Substitutions in a minibinder against Thoeris anti-defense 2-like domain-containing protein

The target was Thoeris anti-defense 2-like domain-containing protein, possibly a single domain of it: MNFGKALGLLKAGRELTRSGWNGKDMFLYLVKGQKLARGLGYGFGEYSGEPYCTDFIVIRTSDNKIVPWVPSQSDLLATDWELFA

The starting binder was: SDYERELERLWDEAVAAVGDPEEFRRRYRALLSYARSKFRELRRRGQLTIEFLQSALIARDAAMREFARAQ

Folding the sequences together gives this model.
């Protein structure tokens, strides 16, 4: 699928991967920033000087790390997106 | 930083326990307790950053996703 469809599935809470990725068990998912921040006792960043925690996409790397995802141009233009599980 | 290392350690311990729901719950609570304590410390010191918030949220969300996957 193209990235536009994959992004819709990410927003729906699905895990996405590319068939062309060499890393085993690499996938993306959406983190709901404000929902999870409330679990830490942090509000919506409404206090002066405190950051907002927006939603963001993460990647699970092949070395079992999870970090914020920065898409490449080739990721955005790819058509080999698929559901991970 | 030292919170990134500690969050990773606590995450690893929780994920290692996903096959035992009682042990996972105990280790997941430890992860949350550390994150909340560190959040309050950083906020009190005026050192709260988006990087800390993302790291804490990633560790929490990732641990719960791995637990769900193991069920």
């Amino acid at each position: 699928m193209n990235f536009g469809k994959a992004l819709g599935l990410l927003k729906a809470g699905r895990e996405l991967t590319r068939s062309g990725w060499n890393g085993k068990d690499m996938f993306l998912y959406l983190v709901k920033g404000q929902k999870l921040a409330r679990g830490l006792g942090y509000g919506f960043g409404e206090y002066s000087g405190e950051p907002y925690c927006t939603d963001f996409i993460v990647i699970r790397t092949s070395d079992n790390k999870i970090v914020p995802w920065v898409p490449s141009q080739s990721d955005l233009l790819a058509t080999d997106w698929e559901l991970f599980a | 930083s030292d919170y990134e290392r500690e969050l990773e350690r606590l995450w690893d311990e929780a994920v290692a326990a996903v096959g035992d729901p009682e042990e996972f719950r105990r280790r997941y609570r430890a992860l949350l307790s550390y994150a909340r304590s560190k959040f309050r410390e950083l906020r009190r010191r005026g050192q709260l950053t988006i990087e800390f918030l993302q790291s804490a949220l990633i560790a929490r969300d990732a641990a719960m996703r791995e637990f769900a996957r193991a069920q």

Every structure and effect reported here rested on computational prediction, not on measurement.

The first design introduced F39Y, R43Y and R65Y into the binder, and predicted binding was reduced relative to the starting sequence, which remained the reference. On the binder's second helix, Phe39 had rested against target Tyr42, and Arg43 had formed a salt bridge with target Glu50. On its third helix, Arg65 had paired with target Glu15. Tyrosine cannot replace a positive charge, so losing both arginines was a plausible cause, although the variant could not be placed reliably on the target.

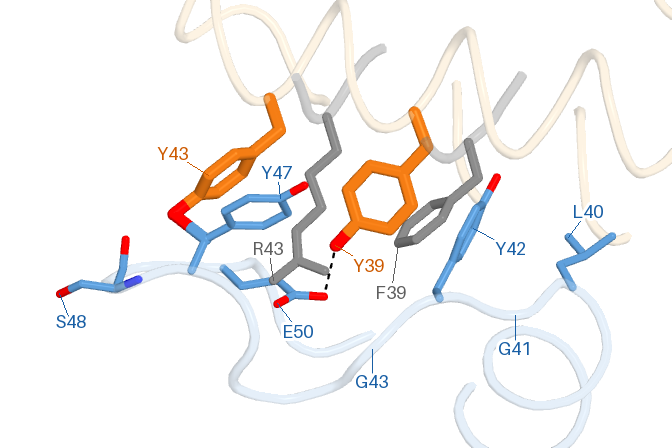
R43Y and F39Y near target Tyr42, Tyr47 and Glu50, with old side chains in gray, new ones in orange and target residues in blue. Here and below, any dashes link polar atoms that lie close in one sampled model; the description keeps to bonds found in a majority of the models.

Pairing L53I with R65S also reduced predicted binding. Binder Leu53, on the third helix, had lain against target Tyr42, Pro51 and Cys53. Isoleucine kept that side chain hydrophobic, whereas a short, neutral serine at position 65 could not keep the salt bridge to target Glu15. The serine was the larger chemical change, but no dependable structure emerged to show what either did.

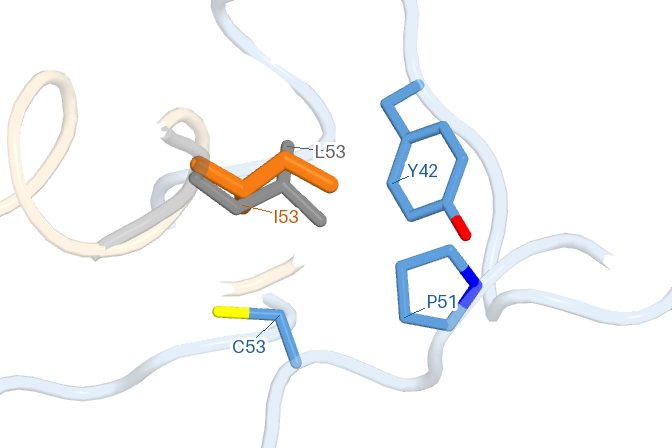
L53I superimposed on the reference pose, beside target Tyr42, Pro51 and Cys53.

With R36W and R43F, both on the second helix, predicted binding was reduced. Binder Arg36 had donated a hydrogen bond to the backbone of target Gly39 and touched target Leu40, while Arg43 had reached target Tyr47 and Glu50. Rigid aromatic rings may have been poor replacements for flexible side chains with charged tips, though their own contacts remained uncertain.

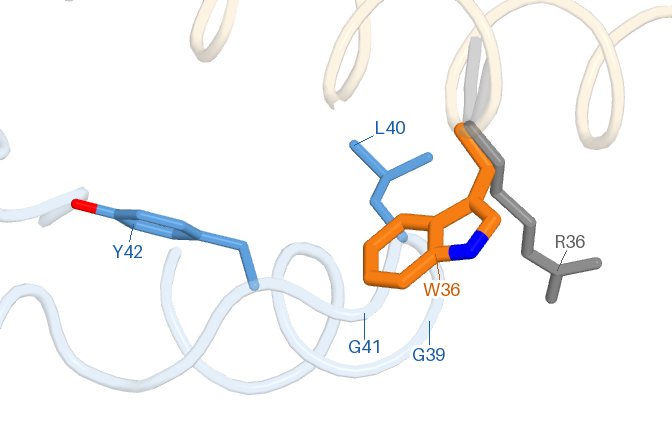
R36W overlaid on the reference pose, near target Gly39, Leu40 and Tyr42.

A design combining E8T, F39I and L53I left predicted binding essentially unchanged and was not kept. On the binder's first helix, Thr8 lost the marginal contact that Glu8 had made with target Lys65. Ile39 touched target Leu40 as well as Tyr42, while Ile53 kept target Pro51 and Cys53 but lost Tyr42. Small gains and losses may have cancelled. In this combination, at least, the binder did not need an aromatic ring at position 39.

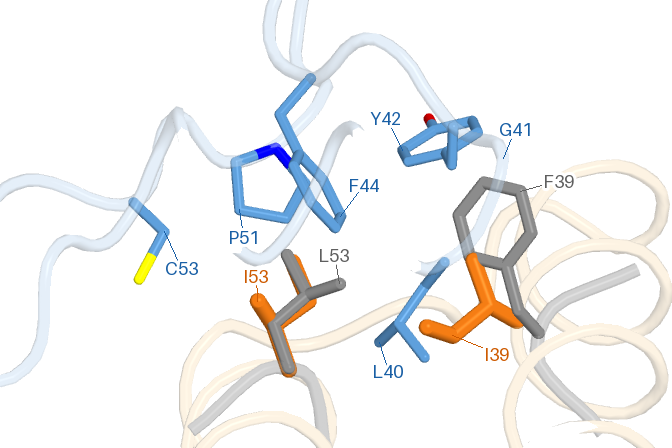
L53I and F39I among target Leu40, Tyr42, Pro51 and Cys53.

The substitutions F39W, R43H and L53F together reduced predicted binding. Two binder side chains that had touched target Tyr42 became bulkier, and the arginine paired with target Glu50 became a shorter, mostly neutral histidine. Crowding or loss of the salt bridge could have been responsible, but the modelled complex was too uncertain to distinguish them.

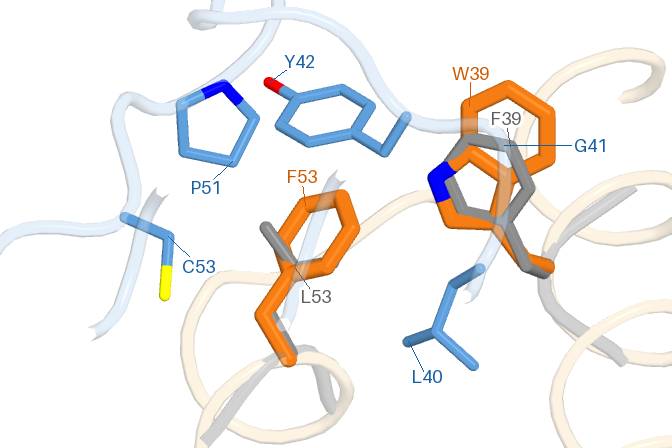
F39W and L53F placed on the reference pose, around target Tyr42, Pro51 and Cys53.

On its own, D61M reduced predicted binding. Binder Asp61, on the third helix, had sat against target Leu36. A hydrophobic replacement might seem a natural partner for leucine, yet the variant found no well-defined position on the target. One reading was that methionine was too long for the space available.

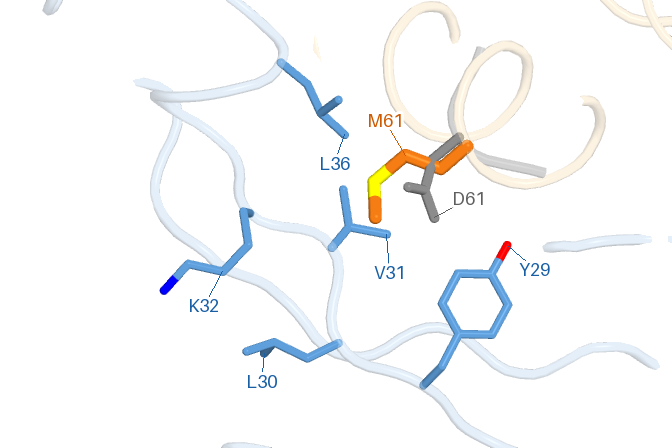
D61M superimposed on the reference pose, near target Tyr29, Val31 and Leu36.

The single substitution F39G greatly improved predicted binding, and this design became the reference. Binder Phe39 had leaned on target Tyr42, which glycine scarcely reached. However, binder Arg43 and Phe52 now closed against that tyrosine, and binder Ala35 made a backbone hydrogen bond to it. Arg43 gave up its close packing against target Glu50 but kept the salt bridge.

The likely explanation was that the phenylalanine had occupied space that target Tyr42 could fill. This fitted the earlier designs, in which tyrosine, isoleucine and tryptophan had all kept the position bulky without bringing a gain. Glycine usually destabilizes a helix, but here the room it created apparently outweighed that cost.

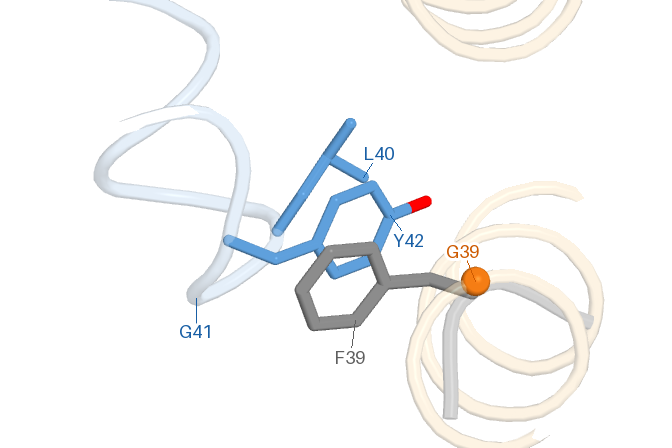
F39G facing target Leu40, Gly41 and Tyr42.

Adding R60M, D61S and M64E to the third helix improved predicted binding, and all three were carried forward in the reference. Binder Arg60 had touched target Leu36 and hydrogen-bonded to its backbone. Met60 lost that bond but lay across both target Leu36 and Leu40, a suitable surface for a flexible nonpolar side chain. Ser61 exchanged the aspartate's contact with target Leu36 for one with target Val31 and a hydrogen bond to target Tyr29, consistent with a preference for a small residue there. Glu64 only grazed target Leu36, where Met64 had made no lasting contact.

Nearby, binder Leu57 reached target Phe56, and binder Arg65 gained a hydrogen bond to the backbone of target Gly13. Binder Arg69 also no longer lay close to the target's own Arg60, a potentially repulsive pairing. The improvement could not be assigned to any one substitution.

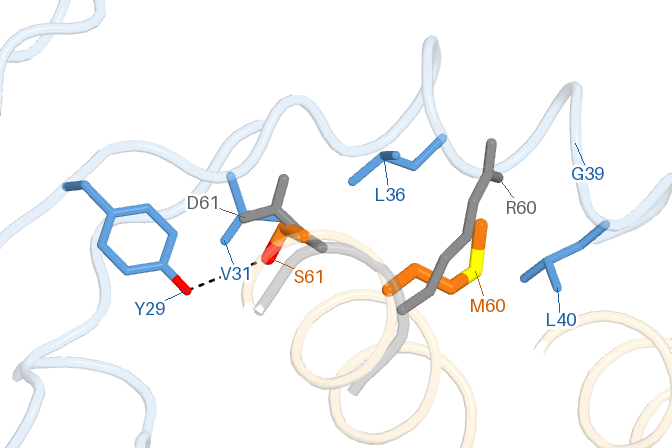
R60M and D61S alongside target Tyr29, Val31, Leu36 and Leu40.

When I50S was introduced, predicted binding was reduced. Binder Ile50, early in the third helix, had covered target Pro51 and Cys53, whereas serine only brushed the proline. The salt bridge from binder Arg43 to target Glu50 disappeared as well. A small polar side chain probably buried too little of this nonpolar patch to hold that end of the interface steady.

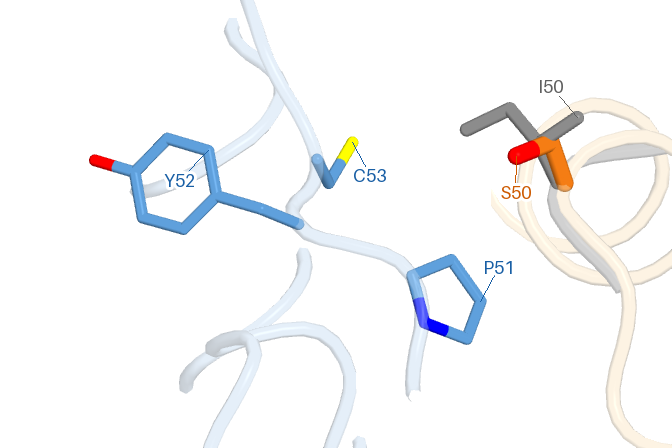
I50S beside target Pro51, Tyr52 and Cys53.

A design carrying E8K, L48K and R65E showed sharply reduced predicted binding. In the reference, binder Glu8 had by now formed a salt bridge with target Lys65, and binder Arg65 had one with target Glu15. Reversing both charges would have set like against like at each site. Leu48, in the loop before the binder's third helix, had nestled against target Tyr42 and Pro51, where a lysine's charge could be costly to bury. Any of these might have contributed, and no reliable complex was obtained.

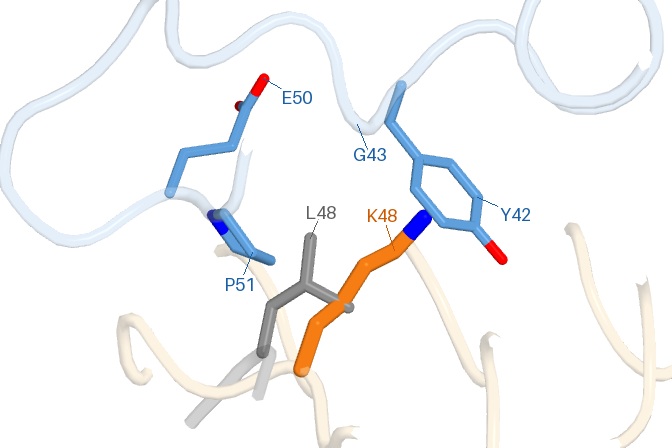
L48K overlaid on the reference pose, near target Tyr42, Glu50 and Pro51.

Together, W11R and G19R improved predicted binding and gave a new reference. On the binder's first helix, Trp11 had hardly touched target Asn64, whereas Arg11 donated a hydrogen bond to that residue's backbone. Arginine's reach and its several donor groups suit an exposed backbone carbonyl. Binder Arg65 also settled more closely against target Glu15. Position 19, in a binder loop, had no persistent target contact before or after, so Arg11 offered the more direct explanation, although it was not tested alone.

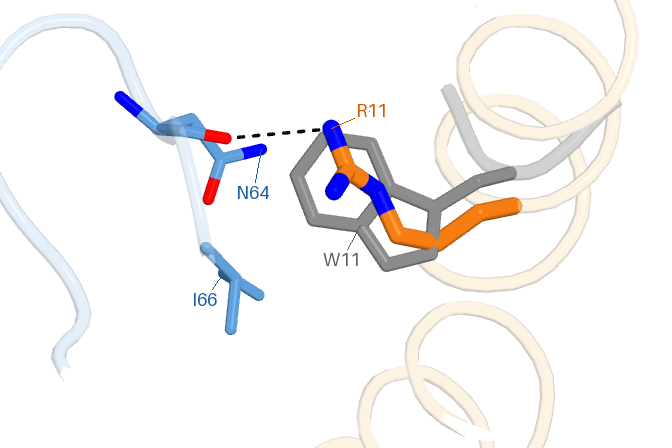
W11R next to target Asn64 and Ile66.

With L48I and I58Y, predicted binding was greatly reduced. Binder Ile58, on the third helix, had fitted into a hydrophobic pocket formed by target Phe56, Val58, Ile66, Val67 and Pro68. Tyrosine may have been too large for it, and the altered branching at binder position 48 may have disturbed the contact with target Tyr42 and Pro51. The variant's placement was too doubtful to confirm either idea.

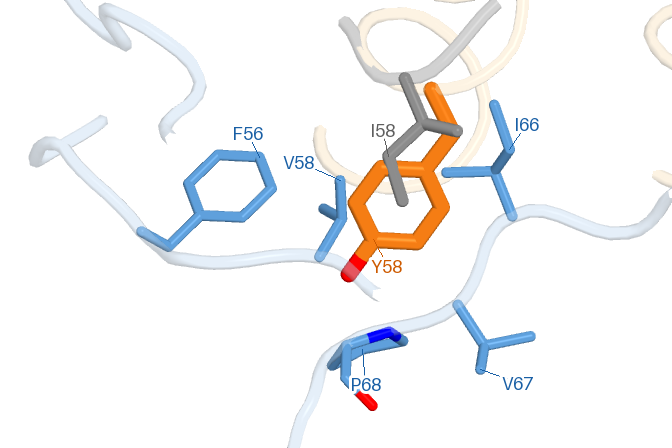
I58Y among target Phe56, Val58, Ile66, Val67 and Pro68.

The pair L32E and I58V likewise left predicted binding much reduced. At position 32 on the binder's second helix, leucine and glutamate both merely skimmed target Gly39 and Leu40. Binder Val58 kept contact with target Phe56 and Ile66 but, being one carbon smaller than isoleucine, no longer reached target Val58, Val67 or Pro68. An underfilled pocket was the most apparent explanation, though the new charge at position 32 could also have mattered.

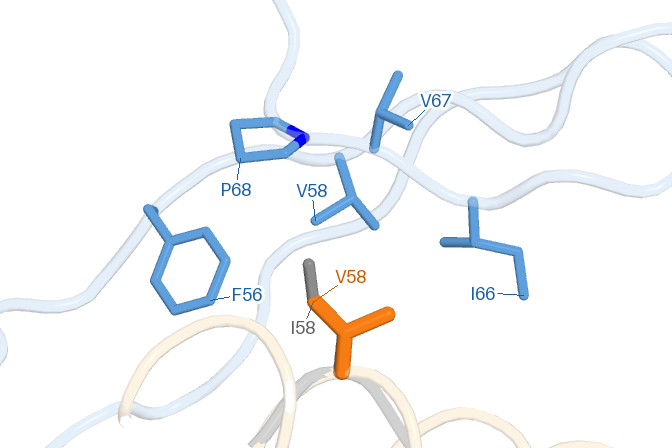
I58V with target Phe56, Val58, Ile66, Val67 and Pro68.

Combining R11A, R29E and I50L reduced predicted binding. Binder Ala11 lost the hydrogen bond to the backbone of target Asn64. Leu50 touched target Pro51 and Cys53 just as isoleucine had, and position 29 on the second helix made no regular target contact in either form. The result supported a role for Arg11, without excluding subtler effects of shape or charge from the other two substitutions.

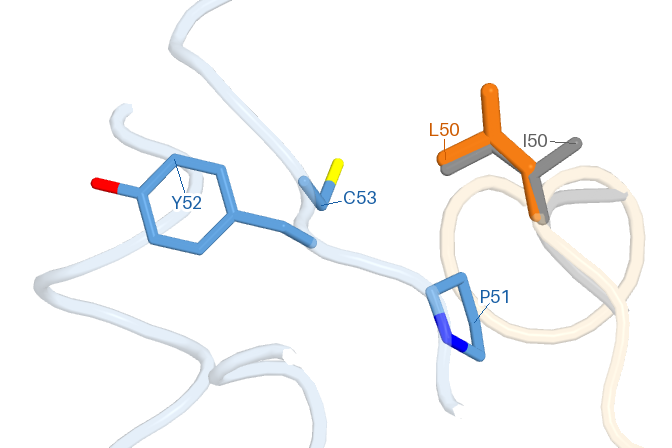
I50L beside target Pro51, Tyr52 and Cys53.

After E8Q and F52M, predicted binding was strongly reduced. The neutral Gln8 lost the binder's salt bridge to target Lys65, and Met52, on the third helix, lost the contact that Phe52 had made with target Tyr42. Packing also loosened between binder Leu57 and target Leu40 and between binder Arg65 and target Glu15, although binder Arg43 drew against target Glu50. Both the charge pair and the aromatic contact may have been important, but their shares could not be separated.

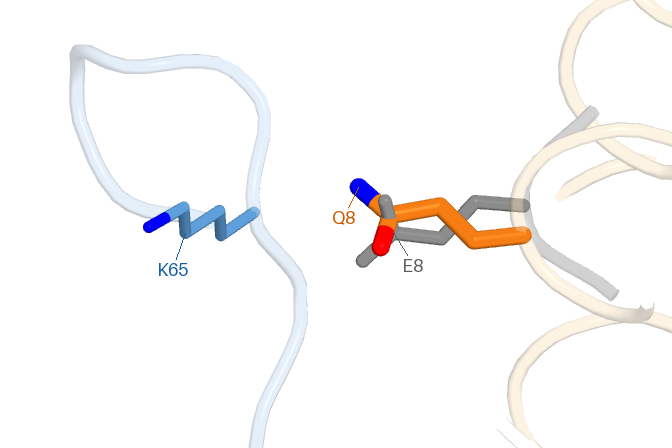
E8Q opposite target Lys65.

Tested alone, R69E reduced predicted binding. Binder Arg69, near the end of the third helix, had formed a salt bridge with target Glu15, and the substitution put a negative charge beside that same glutamate. Binder Arg65 gained a contact with target Phe27 but lost its hydrogen bond to target Gly13. Turning an attraction into a repulsion was the probable cause.

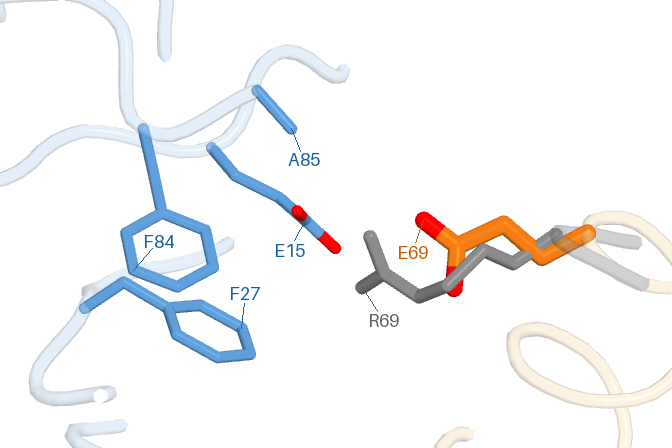
R69E near target Glu15 and Phe27.

By itself, I58Y greatly reduced predicted binding, and the binder again had no dependable placement. Because binder Leu48 was retained, this design showed that the tyrosine was sufficient for a large loss. Taken with the valine design, it suggested that the pocket around target Phe56 and Ile66 was closely matched to isoleucine, tolerating a bigger, more polar side chain poorly and perhaps a smaller one too.

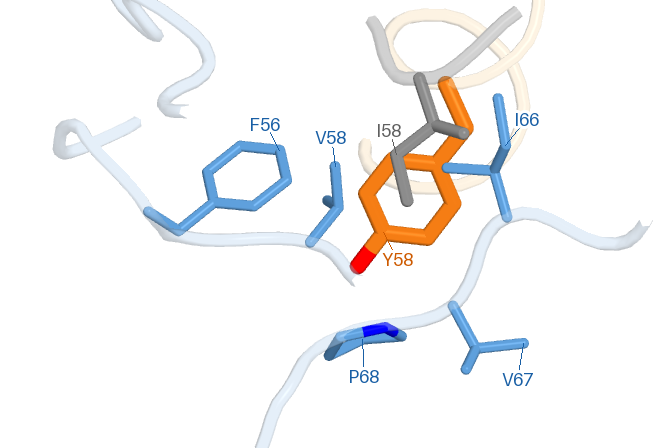
I58Y as a single substitution, with target Phe56, Val58, Ile66, Val67 and Pro68.

A design with Q54W and R65Y had severely reduced predicted binding. On the binder's third helix, Gln54 had rested on target Phe56, while Arg65 had engaged target Gly13, Glu15 and Tyr29. Tryptophan may have crowded the edge of the pocket, and tyrosine could not supply the salt bridge, but the new contacts could not be established. Every design that replaced binder Arg65 fared worse, although each also carried other substitutions.

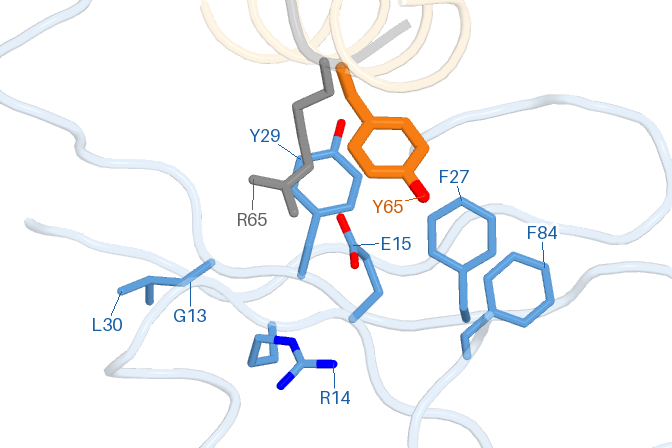
R65Y near target Gly13, Glu15 and Tyr29.

The best design overall retained W11R, G19R, F39G, R60M, D61S and M64E. Its interface was modelled with confidence, and its predicted binding was greatly improved over the start. Its sequence was: SDYERELERLRDEAVAAVRDPEEFRRRYRALLSYARSKGRELRRRGQLTIEFLQSALIAMSAAEREFARAQ

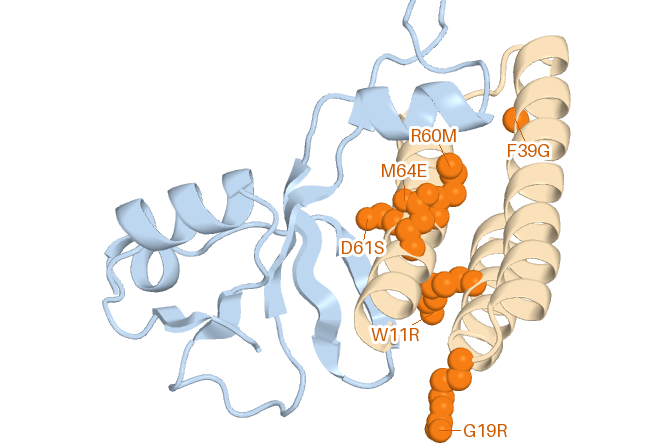
The whole final complex, with the target in pale blue, the binder in pale orange and the side chains that differed from the start as orange spheres.

Taken together, the predictions favored a closely fitted hydrophobic face on the binder's third helix. Ile58 filled the pocket around target Phe56 and Ile66, Ile50 and Leu53 covered target Pro51 and Cys53, and Leu57 and Met60 lay against target Leu36 and Leu40, with a small serine at position 61. They also favored leaving room for target Tyr42. Glycine at binder position 39 gave the clearest gain, with binder Ala35, Leu48, Phe52 and Leu53 surrounding the tyrosine.

Around this core, the favored binder carried complementary polar groups: Glu8 for target Lys65, Arg43 for target Glu50, Arg65 and Arg69 for target Glu15, and Arg11 and Arg36 for the target backbone at Asn64 and Gly39. Single substitutions argued against serine at binder position 50, tyrosine at 58, methionine at 61 and a negative charge at 69. Less directly, the predictions for combined substitutions argued against shrinking Ile58, adding bulk around target Tyr42, or giving up the charged contacts at the rim.